User: The target is a DUF3572 domain-containing protein from an unclassified Hyphomicrobium.

Target sequence: MQSDRAESIGVSALLFLAGETDRLVRFLTLTGLGPAELRAESRSPRILAAVLEHLLQDESLLLVFCASDSVPPEDIAPARRLLAEIAGEIDDPEFSA

Starting antibody Fv, with VH and VL each numbered sequentially: VH: QVQLQESGAEVMKPGASVKISCKATGYTFTDYYMEWVKQRPGHGLEWIGEIYPDDGKTYYNEKFKGKATFTADTSSNTAYMQLSSLTSEDSAVYYCARANGPFAYWGQGTTLTVSS VL: DIELTQSPATLSVTPGDSVSLSCRASQSDVIFMHWYQQKSHESPRLLIKYDDILESGIPSRFSGSGSGTDFTLSINSVETEDFGMYFCQQTSSYPLTFGGGTKLEIK

Predicted starting complex, target first:
């Protein structure tokens, strides 16, 4: 899977959650993310991976997203893994000076 | 084409109740929240609350708890808002709107006049 | 409750001018801002969603921007059809709230 497709899926999933206030509020509550943190880093691989992880923990919500945005359900886990890998590479890929 | 058709204008006396309807066409009624909004001259737009027609889940703005009650009839694809114990402060235009994040589709508005 | 403060309350311009309308949130809880136009005796019309996404059918002279608590609607080269009321809205936190509006009028 290419990184730009994983990002596209992640952004689509974020806008899907933000499409219903109760879905957005539940996501913030369950992940512990603050609204200001989400706003500042909405396109970061770490945030997008957290969004996809949230959907993977709720199969019925995941399937609604996939149907509404025409994303194959089998693409969600690979997209999350790639975004999480990119986030780990950015945060601590090597010892820094 | 998504359309929201509200019931006609109402003139009511203080203390009465009124029920405003919003008939939805052109989309799956049970898939989206229905929103209700009040507009008075000089007060802008006020969110009253929302209902999810699939399971009847509601959220009310605290300012309208006890004033507004939402229901939905999935057999007729119609949402309802009942306003109780009417006062002159309830005189306004009332909109229904379909949410998907923002409110992309709005009813034409129902004018309510409460006069003694 | 999140208060949305729009400024200016009234903006008088000549067609062809470029303008910016401000919306400030009282709290950092606002993740995305939406913008509506309302003309006299009409229902609100969605212009911009999620800060900067143009709704289908809206002219490209409209754009949105912002982050934090400060959000802006911009109109590049105002047309005569653009005069009316403009409202910002947040849907990130209950209760959902609208700004008080900015009236865009002909000078």
């Amino acid at each position: 899977m290419q990184s730009d497709r994983a990002e596209s899926i992640g952004v689509s999933a974020l806008l899907f959650l933000a499409g219903e206030t109760d879905r957005l509020v539940r996501f913030l509550t369950l992940t512990g993310l603050g609204p200001a943190e989400l706003r500042a880093e909405s396109r970061s691989p770490r945030i997008l991976a957290a969004v996809l992880e949230h959907l993977l923990q709720d199969e019925s919500l995941l399937l609604v997203f996939c149907a509404s945005d025409s994303v194959p359900p089998e693409d969600i886990a690979p997209a999350r893994r790639l975004l999480a890998e990119i986030a780990g590479e950015i945060d601590d890929p090597e010892f820094s000076a | 084409q998504v359309q929201l058709q509200e019931s006609g204008a109402e003139v009511m006396k203080p203390g009465a109740s009124v029920k405003i309807s919003c008939k939805a066409t052109g989309y799956t009624f049970t898939d989206y929240y229905m929103e209700w909004v009040k507009q008075r001259p000089g007060h802008g737009l006020e969110w009253i609350g929302e209902i999810y027609p699939d399971d009847g889940k509601t959220y009310y703005n605290e300012k309208f708890k006890g004033k507004a009650t939402f229901t939905a009839d999935t057999s007729s694809n119609t949402a309802y808002m009942q306003l109780s114990s009417l006062t002159s402060e309830d005189s306004a235009v009332y909109y229904c709107a379909r949410a998907n994040g923002p409110f992309a589709y709005w009813g034409q508005g129902t004018t309510l006049t409460v006069s003694s | 409750d999140i208060e949305l403060t729009q400024s200016p309350a009234t903006l008088s311009v000549t067609p062809g001018d470029s303008v910016s309308l401000s919306c400030r949130a009282s709290q950092s809880d606002v993740i995305f801002m939406h913008w509506y136009q309302q003309k006299s005796h009409e229902s609100p019309r969605l212009l911009i969603k999620y800060d900067d996404i143009l709704e289908s059918g809206i002219p490209s002279r409209f754009s949105g921007s912002g982050s934090g608590t400060d959000f802006t609607l911009s109109i590049n080269s105002v047309e005569t059809e653009d005069f009316g009321m403009y409202f910002c809205q947040q849907t990130s936190s209950y209760p959902l709230t609208f700004g008080g509006g900015t009236k865009l009028e002909i000078k």

Model: All structures and effects on binding here are computed estimates, untested by experiment.

User: What happens on changing VL phenylalanine 32 to arginine?

Model: Predicted binding is much weaker. In CDR-L1, Phe32 rests against target Leu15 and Ala18, whereas the arginine design has no reliable pose. A charged side chain probably suits this nonpolar helix surface poorly.

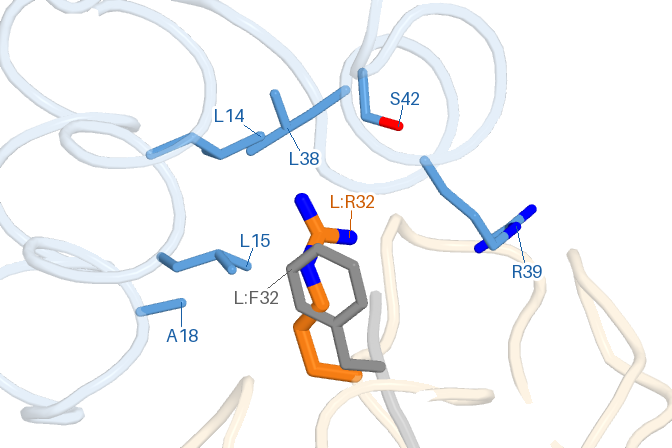
VL phenylalanine 32 to arginine, overlaid on the earlier pose near target Leu15 and Ala18, with the old side chain gray, the new one orange and target residues blue. Here and below, any dashes link polar atoms that lie close in one sampled model; the text follows the consensus of the predictions, so the two can differ.

User: And VL tyrosine 50 to alanine?

Model: This is predicted to diminish binding sharply. Tyr50, in CDR-L2, covers the same target Leu15 and Ala18. Alanine is likely too short to replace the ring, though its binding geometry is uncertain.

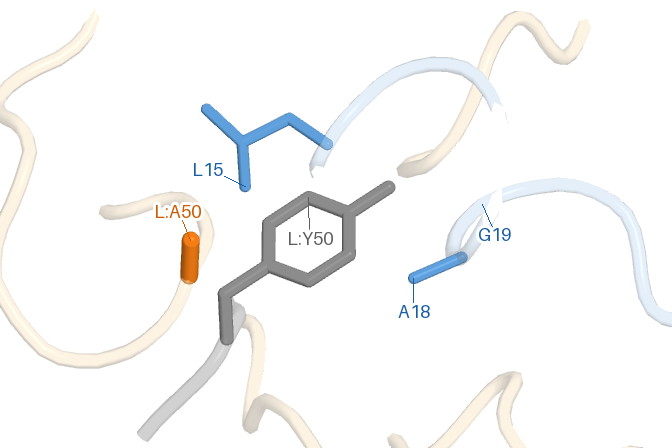
VL tyrosine 50 to alanine, beside target Leu15, Ala18 and Gly19.

User: What about VL tyrosine 94 to leucine?

Model: The change is predicted to be strongly deleterious. This CDR-L3 tyrosine lies against target Thr21 and Asp22 and hydrogen-bonds to the Asp22 backbone. Leucine has neither ring nor hydroxyl, which may explain why no dependable pose emerges.

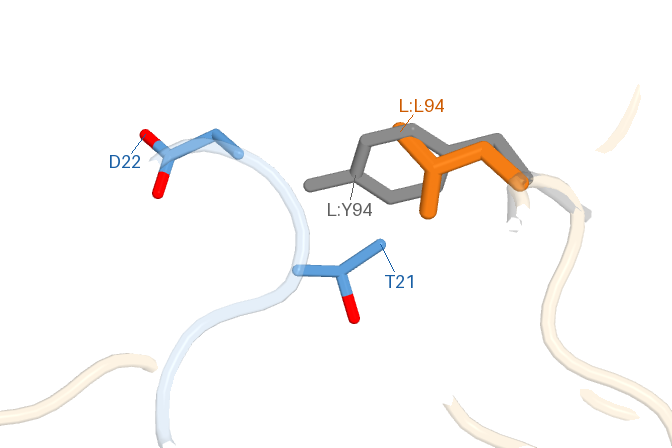
VL tyrosine 94 to leucine, overlaid on the earlier pose near target Thr21 and Asp22.

User: How does VL valine 30 to phenylalanine fare?

Model: It is predicted to destabilize the complex greatly. Val30 only grazes target Arg39, so lost contacts hardly explain this. The larger ring might disturb CDR-L1, but the resulting pose is too uncertain to tell.

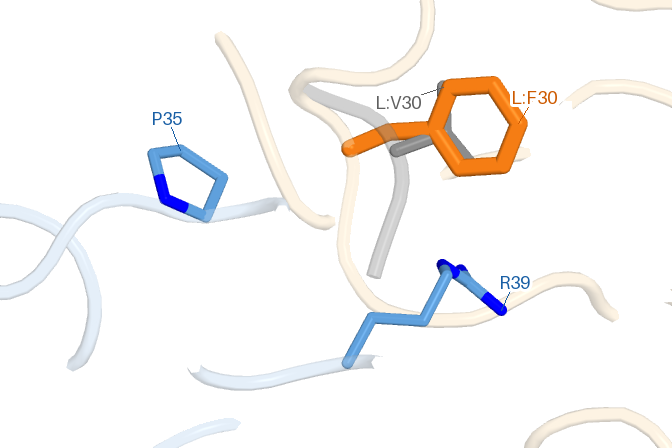
VL valine 30 to phenylalanine, beside target Pro35 and Arg39.

User: What does VH tyrosine 33 to serine do?

Model: Predicted binding is stronger, and this becomes the best design so far. In CDR-H1, Tyr33 touches target Glu20 and hydrogen-bonds to Asp22, while serine makes no lasting contact. However, VH Tyr52 now settles against both acidic residues, and VL Tyr94 reaches target Val25. VL Phe32 loses target Leu15, and VL Tyr50 loses Ala18. The smaller side chain may let its neighbors fit better.

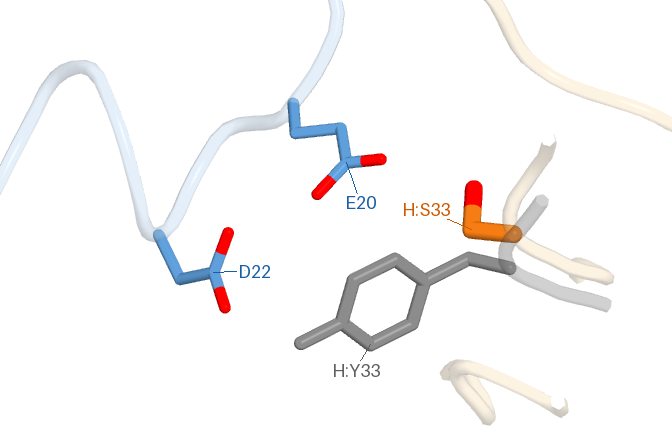
VH tyrosine 33 to serine, beside target Glu20 and Asp22.

User: With Ser33 kept, what about VL tyrosine 50 to methionine plus VL leucine 96 to phenylalanine?

Model: Together they are predicted to diminish binding severely, leaving no trustworthy pose. Tyr50 had contacted target Leu15, and Leu96 in CDR-L3 had contacted Thr21. Losing one ring or accommodating the other could be responsible; the pair does not separate them.

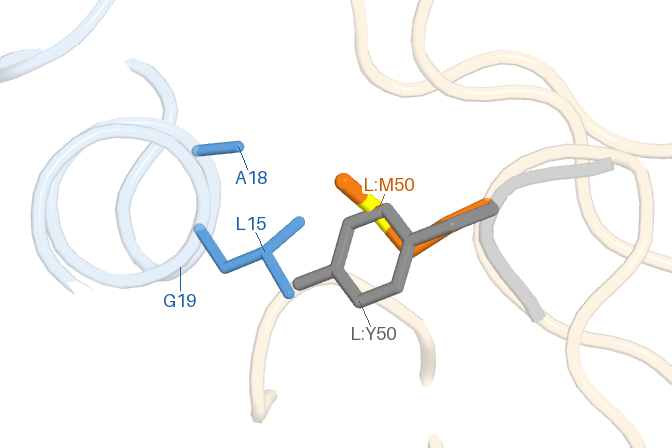
VL tyrosine 50 to methionine, overlaid on the earlier pose near target Leu15, Ala18 and Gly19.

User: And VL isoleucine 31 to valine?

Model: This is predicted to be about neutral, so isoleucine stays. Ile31 in CDR-L1 nestles against target Leu24, Pro35 and Leu38, with a backbone hydrogen bond to Arg39. Valine keeps everything except Leu24, suggesting that a slightly shorter hydrophobic side chain suffices.

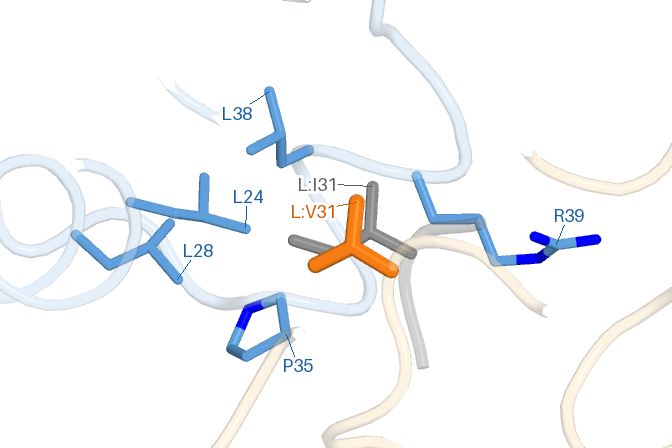
VL isoleucine 31 to valine, among target Leu24, Pro35, Leu38 and Arg39.

User: What about VH asparagine 100 to glutamine?

Model: Predicted binding is weaker. Both amides only brush target Gly19 from CDR-H3, so the contacts do not explain the difference.

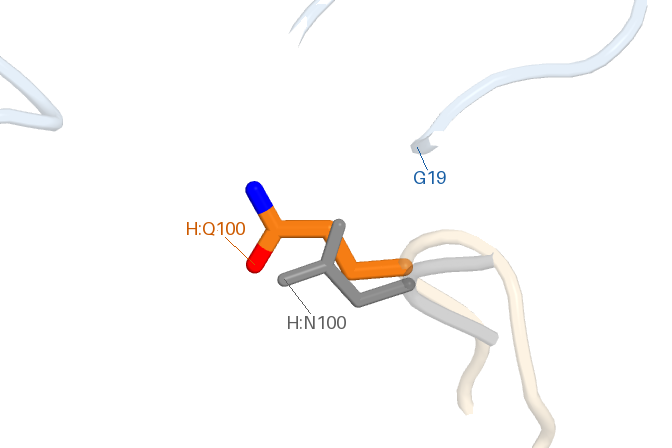
VH asparagine 100 to glutamine, beside target Gly19.

User: How does VL serine 92 to threonine do?

Model: It is predicted to destabilize the complex. Ser92, in CDR-L3, lightly touches target Thr21, Leu24 and Val25. Threonine presses against Leu24, but VL Ile31 loses that residue. The added methyl may simply displace an existing contact.

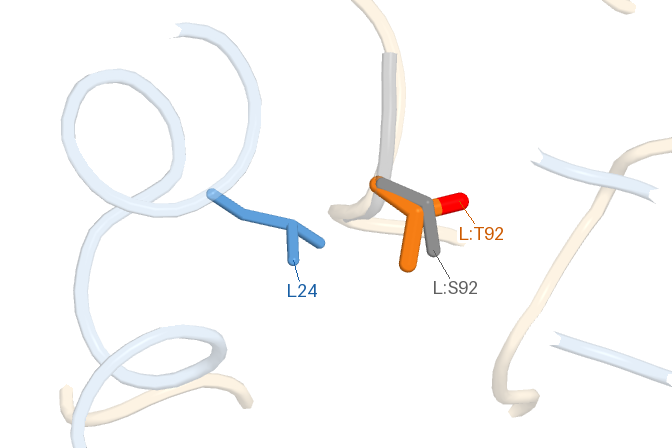
VL serine 92 to threonine, beside target Leu24.

User: And VH glycine 101 to glutamine?

Model: This is predicted to boost binding greatly, making it the best design so far. Gly101 in CDR-H3 has a backbone-to-backbone hydrogen bond with target Gly19, whereas glutamine just skims target Gly19 and Asp69. Elsewhere, VH Asp31 gains a backbone hydrogen bond to target Arg23 and contact with Val64, and VH Ser33 gains a backbone hydrogen bond to Glu20. VH Tyr52 releases target Glu20, and VL Tyr94 releases Val25. The benefit seems indirect, perhaps from a repositioning of VH.

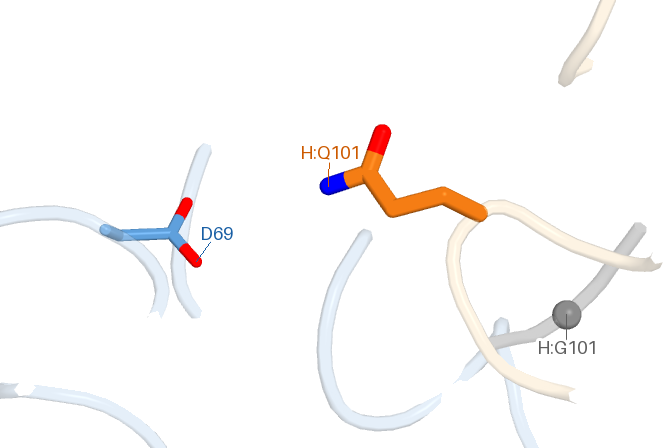
VH glycine 101 to glutamine near target Asp69, with the earlier binder overlaid on the new pose.

User: Keeping Gln101, what about VH serine 33 to phenylalanine with VL serine 92 to threonine?

Model: Predicted binding is far weaker, and the pose is unreliable. Ser33 had a backbone hydrogen bond to target Glu20, while Ser92 had only glancing contacts with Thr21, Leu24 and Val25. Thr92 was already unfavorable alone, and a ring at VH 33 may add crowding, but their shares are unclear.

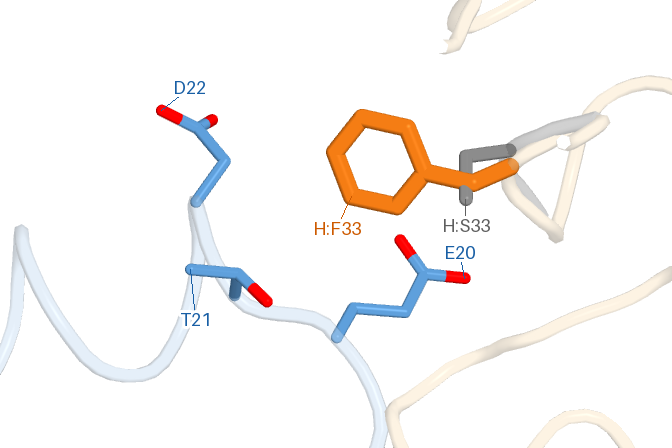
VH serine 33 to phenylalanine, overlaid on the earlier pose near target Glu20, Thr21 and Asp22.

User: What does VL phenylalanine 32 to arginine do in the current design?

Model: Again it is predicted to be strongly deleterious. Phe32 contacts both target Leu15 and Ala18 here, and arginine yields no credible pose. The apparent preference for a nonpolar side chain persists despite the VH changes.

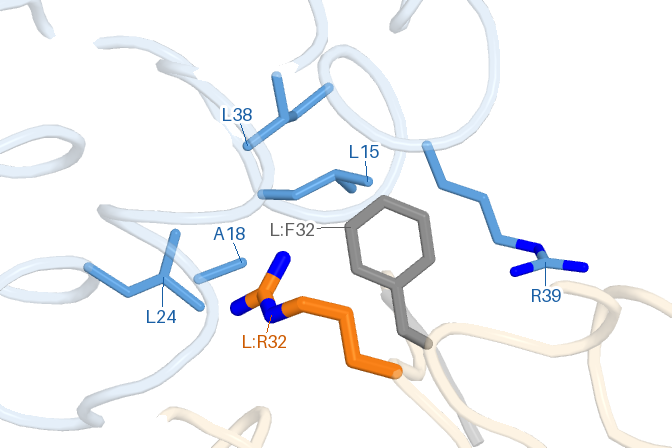
VL phenylalanine 32 to arginine, overlaid on the preceding best pose near target Leu15 and Ala18.

User: And VH alanine 99 to leucine?

Model: The change is predicted to diminish binding. Ala99 in CDR-H3 sits against target Glu20, but leucine holds no consistent contact. VH Ser33 gains a hydrogen bond to Glu20, while VH Asn100 loses one to the target Phe16 backbone. The extra bulk probably shifts the loop.

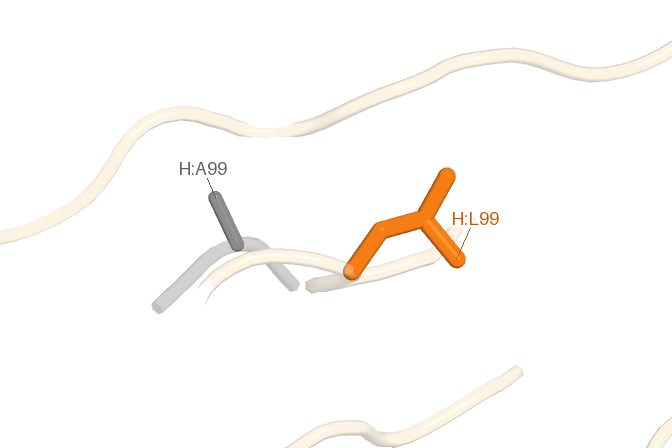
VH alanine 99 to leucine, with the earlier binder overlaid on the new pose and no target residue near enough to draw.

User: What about VH tyrosine 52 to arginine with VL threonine 91 to asparagine?

Model: The pair is predicted to stabilize the complex and becomes the best design so far. In CDR-H2, Tyr52's packing and backbone-directed hydrogen bond at target Asp22 give way to a salt bridge. In CDR-L3, Asn91 keeps the backbone hydrogen bond to target Thr21 and adds a bond to the Ala18 backbone. VH Tyr32 also reaches target Val64, VH Ser33 adds a hydrogen bond to Glu20, and VL Tyr50 trades its hydrogen bond to Gly19 for packing. Either change, or both, could supply the gain.

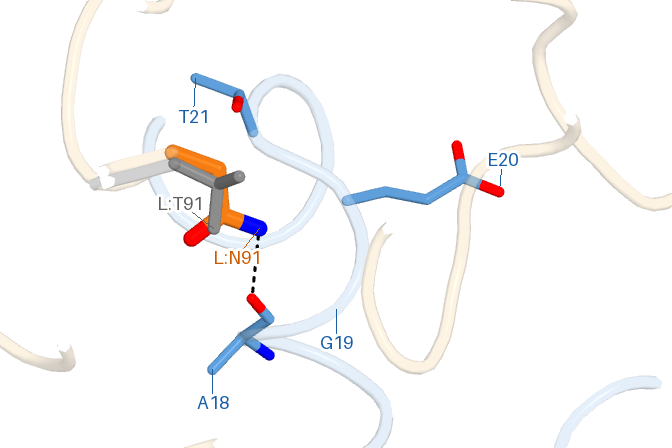
VL threonine 91 to asparagine, beside target Ala18, Gly19, Glu20 and Thr21.

User: With both kept, what does VL asparagine 91 to aspartate do?

Model: Predicted binding is weaker. The backbone bond to target Thr21 survives, but the bond to Ala18 disappears. Asparagine's amide can donate a hydrogen bond to a backbone carbonyl and charged aspartate cannot, which likely explains the loss.

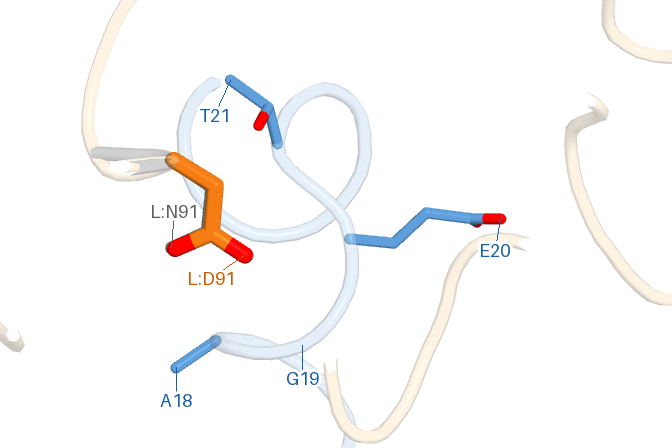
VL asparagine 91 to aspartate, beside target Ala18 and Thr21.

User: And VH serine 33 to arginine with VH tyrosine 59 to tryptophan?

Model: This combination is predicted to be deleterious. Arg33 replaces serine's hydrogen bonds to target Glu20 with packing and salt bridges to Glu20 and Asp22. In CDR-H2, Trp59 still touches Asp22 but lacks tyrosine's hydrogen bond, and VH Tyr32 loses target Val64. The new salt bridges apparently do not cover these losses, though neither change can be blamed alone.

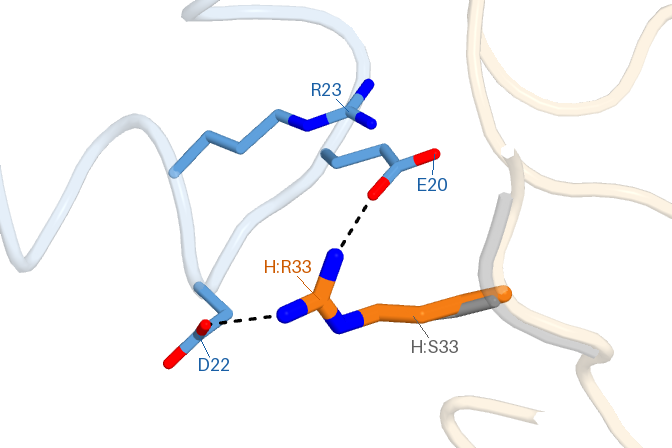
VH serine 33 to arginine, beside target Glu20, Asp22 and Arg23.

User: What about VH arginine 52 to phenylalanine with VL isoleucine 31 to aspartate?

Model: They are predicted to diminish binding. Phe52 lies against target Glu20 and Asp22 without the salt bridge. Asp31 retains target Pro35 and the backbone bond to Arg39 but stops packing against Leu24, Leu38 and Arg39. VH Ser33 also loses its backbone bond to target Glu20, although VL Tyr50 bonds to Gly19 and VL Ser92 reaches Pro35. Removing charge from an acidic site and adding it to a greasy one could both cost.

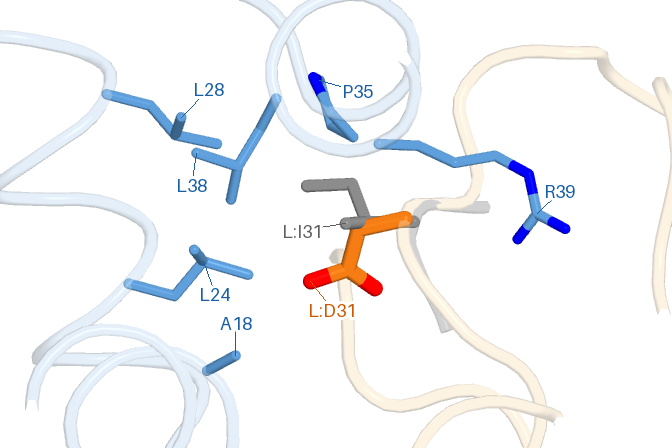
VL isoleucine 31 to aspartate, among target Leu24, Pro35, Leu38 and Arg39.

User: And VL phenylalanine 32 to methionine with VL asparagine 91 to glycine?

Model: Predicted binding is much weaker. Met32 keeps target Leu15 but loses Ala18. Gly91 keeps the backbone bond to Thr21 but also loses Ala18, and VL Ile31 leaves target Leu38. New contacts from VH Ser33 to target Glu20, VL Tyr50 to Gly19 and VL Tyr94 to Val25 do not compensate. Releasing Ala18 from two sides is a plausible cause.

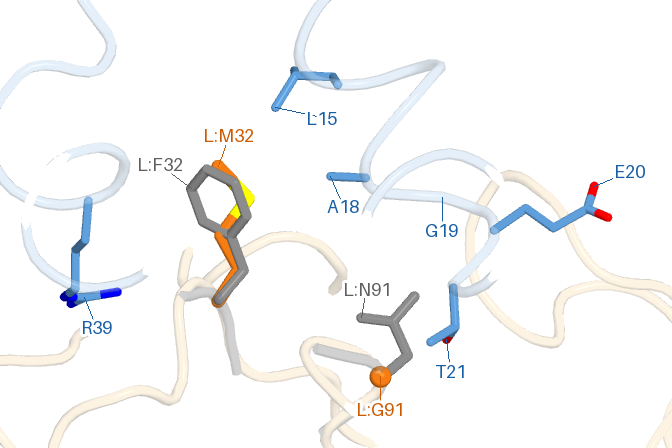
VL phenylalanine 32 to methionine and VL asparagine 91 to glycine, near target Leu15, Ala18 and Thr21.

User: Which design is best overall?

Model: It carries VH tyrosine 33 to serine, tyrosine 52 to arginine and glycine 101 to glutamine, plus VL threonine 91 to asparagine. Its predicted binding is far stronger than the starting design's, with a confidently modeled interface.

Its sequence is: VH: QVQLQESGAEVMKPGASVKISCKATGYTFTDYSMEWVKQRPGHGLEWIGEIRPDDGKTYYNEKFKGKATFTADTSSNTAYMQLSSLTSEDSAVYYCARANQPFAYWGQGTTLTVSS VL: DIELTQSPATLSVTPGDSVSLSCRASQSDVIFMHWYQQKSHESPRLLIKYDDILESGIPSRFSGSGSGTDFTLSINSVETEDFGMYFCQQNSSYPLTFGGGTKLEIK

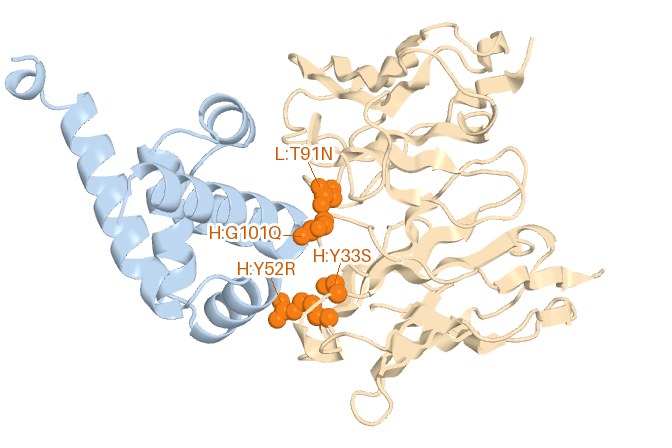
The final complex, with the target pale blue, the binder pale orange and the changed side chains as orange spheres.

User: What does this target want from a binder?

Model: The predictions favor aromatic rings at VL 32 and 50 over target Leu15 and Ala18, and isoleucine or valine at VL 31 against target Pro35 and Leu38. VL Tyr94 and Leu96 cover target Thr21, while VL Asn91 offers a donor to the Ala18 backbone.

At the acidic patch, the favored design meets target Asp22 with positive VH Arg52 and Lys57 and the hydroxyl of VH Tyr59. Small VH Ser33 and Ala99 fit beside target Glu20. VH Asn100 is preferred to glutamine, and VH Gln101 appears to help indirectly.

The predictions argue against charge on the nonpolar patches, removing the VL rings, aspartate at VL 91, and extra bulk at VL 30 and 92 or VH 33 and 99. A new contact, even a salt bridge, may not help when existing ones are lost with it.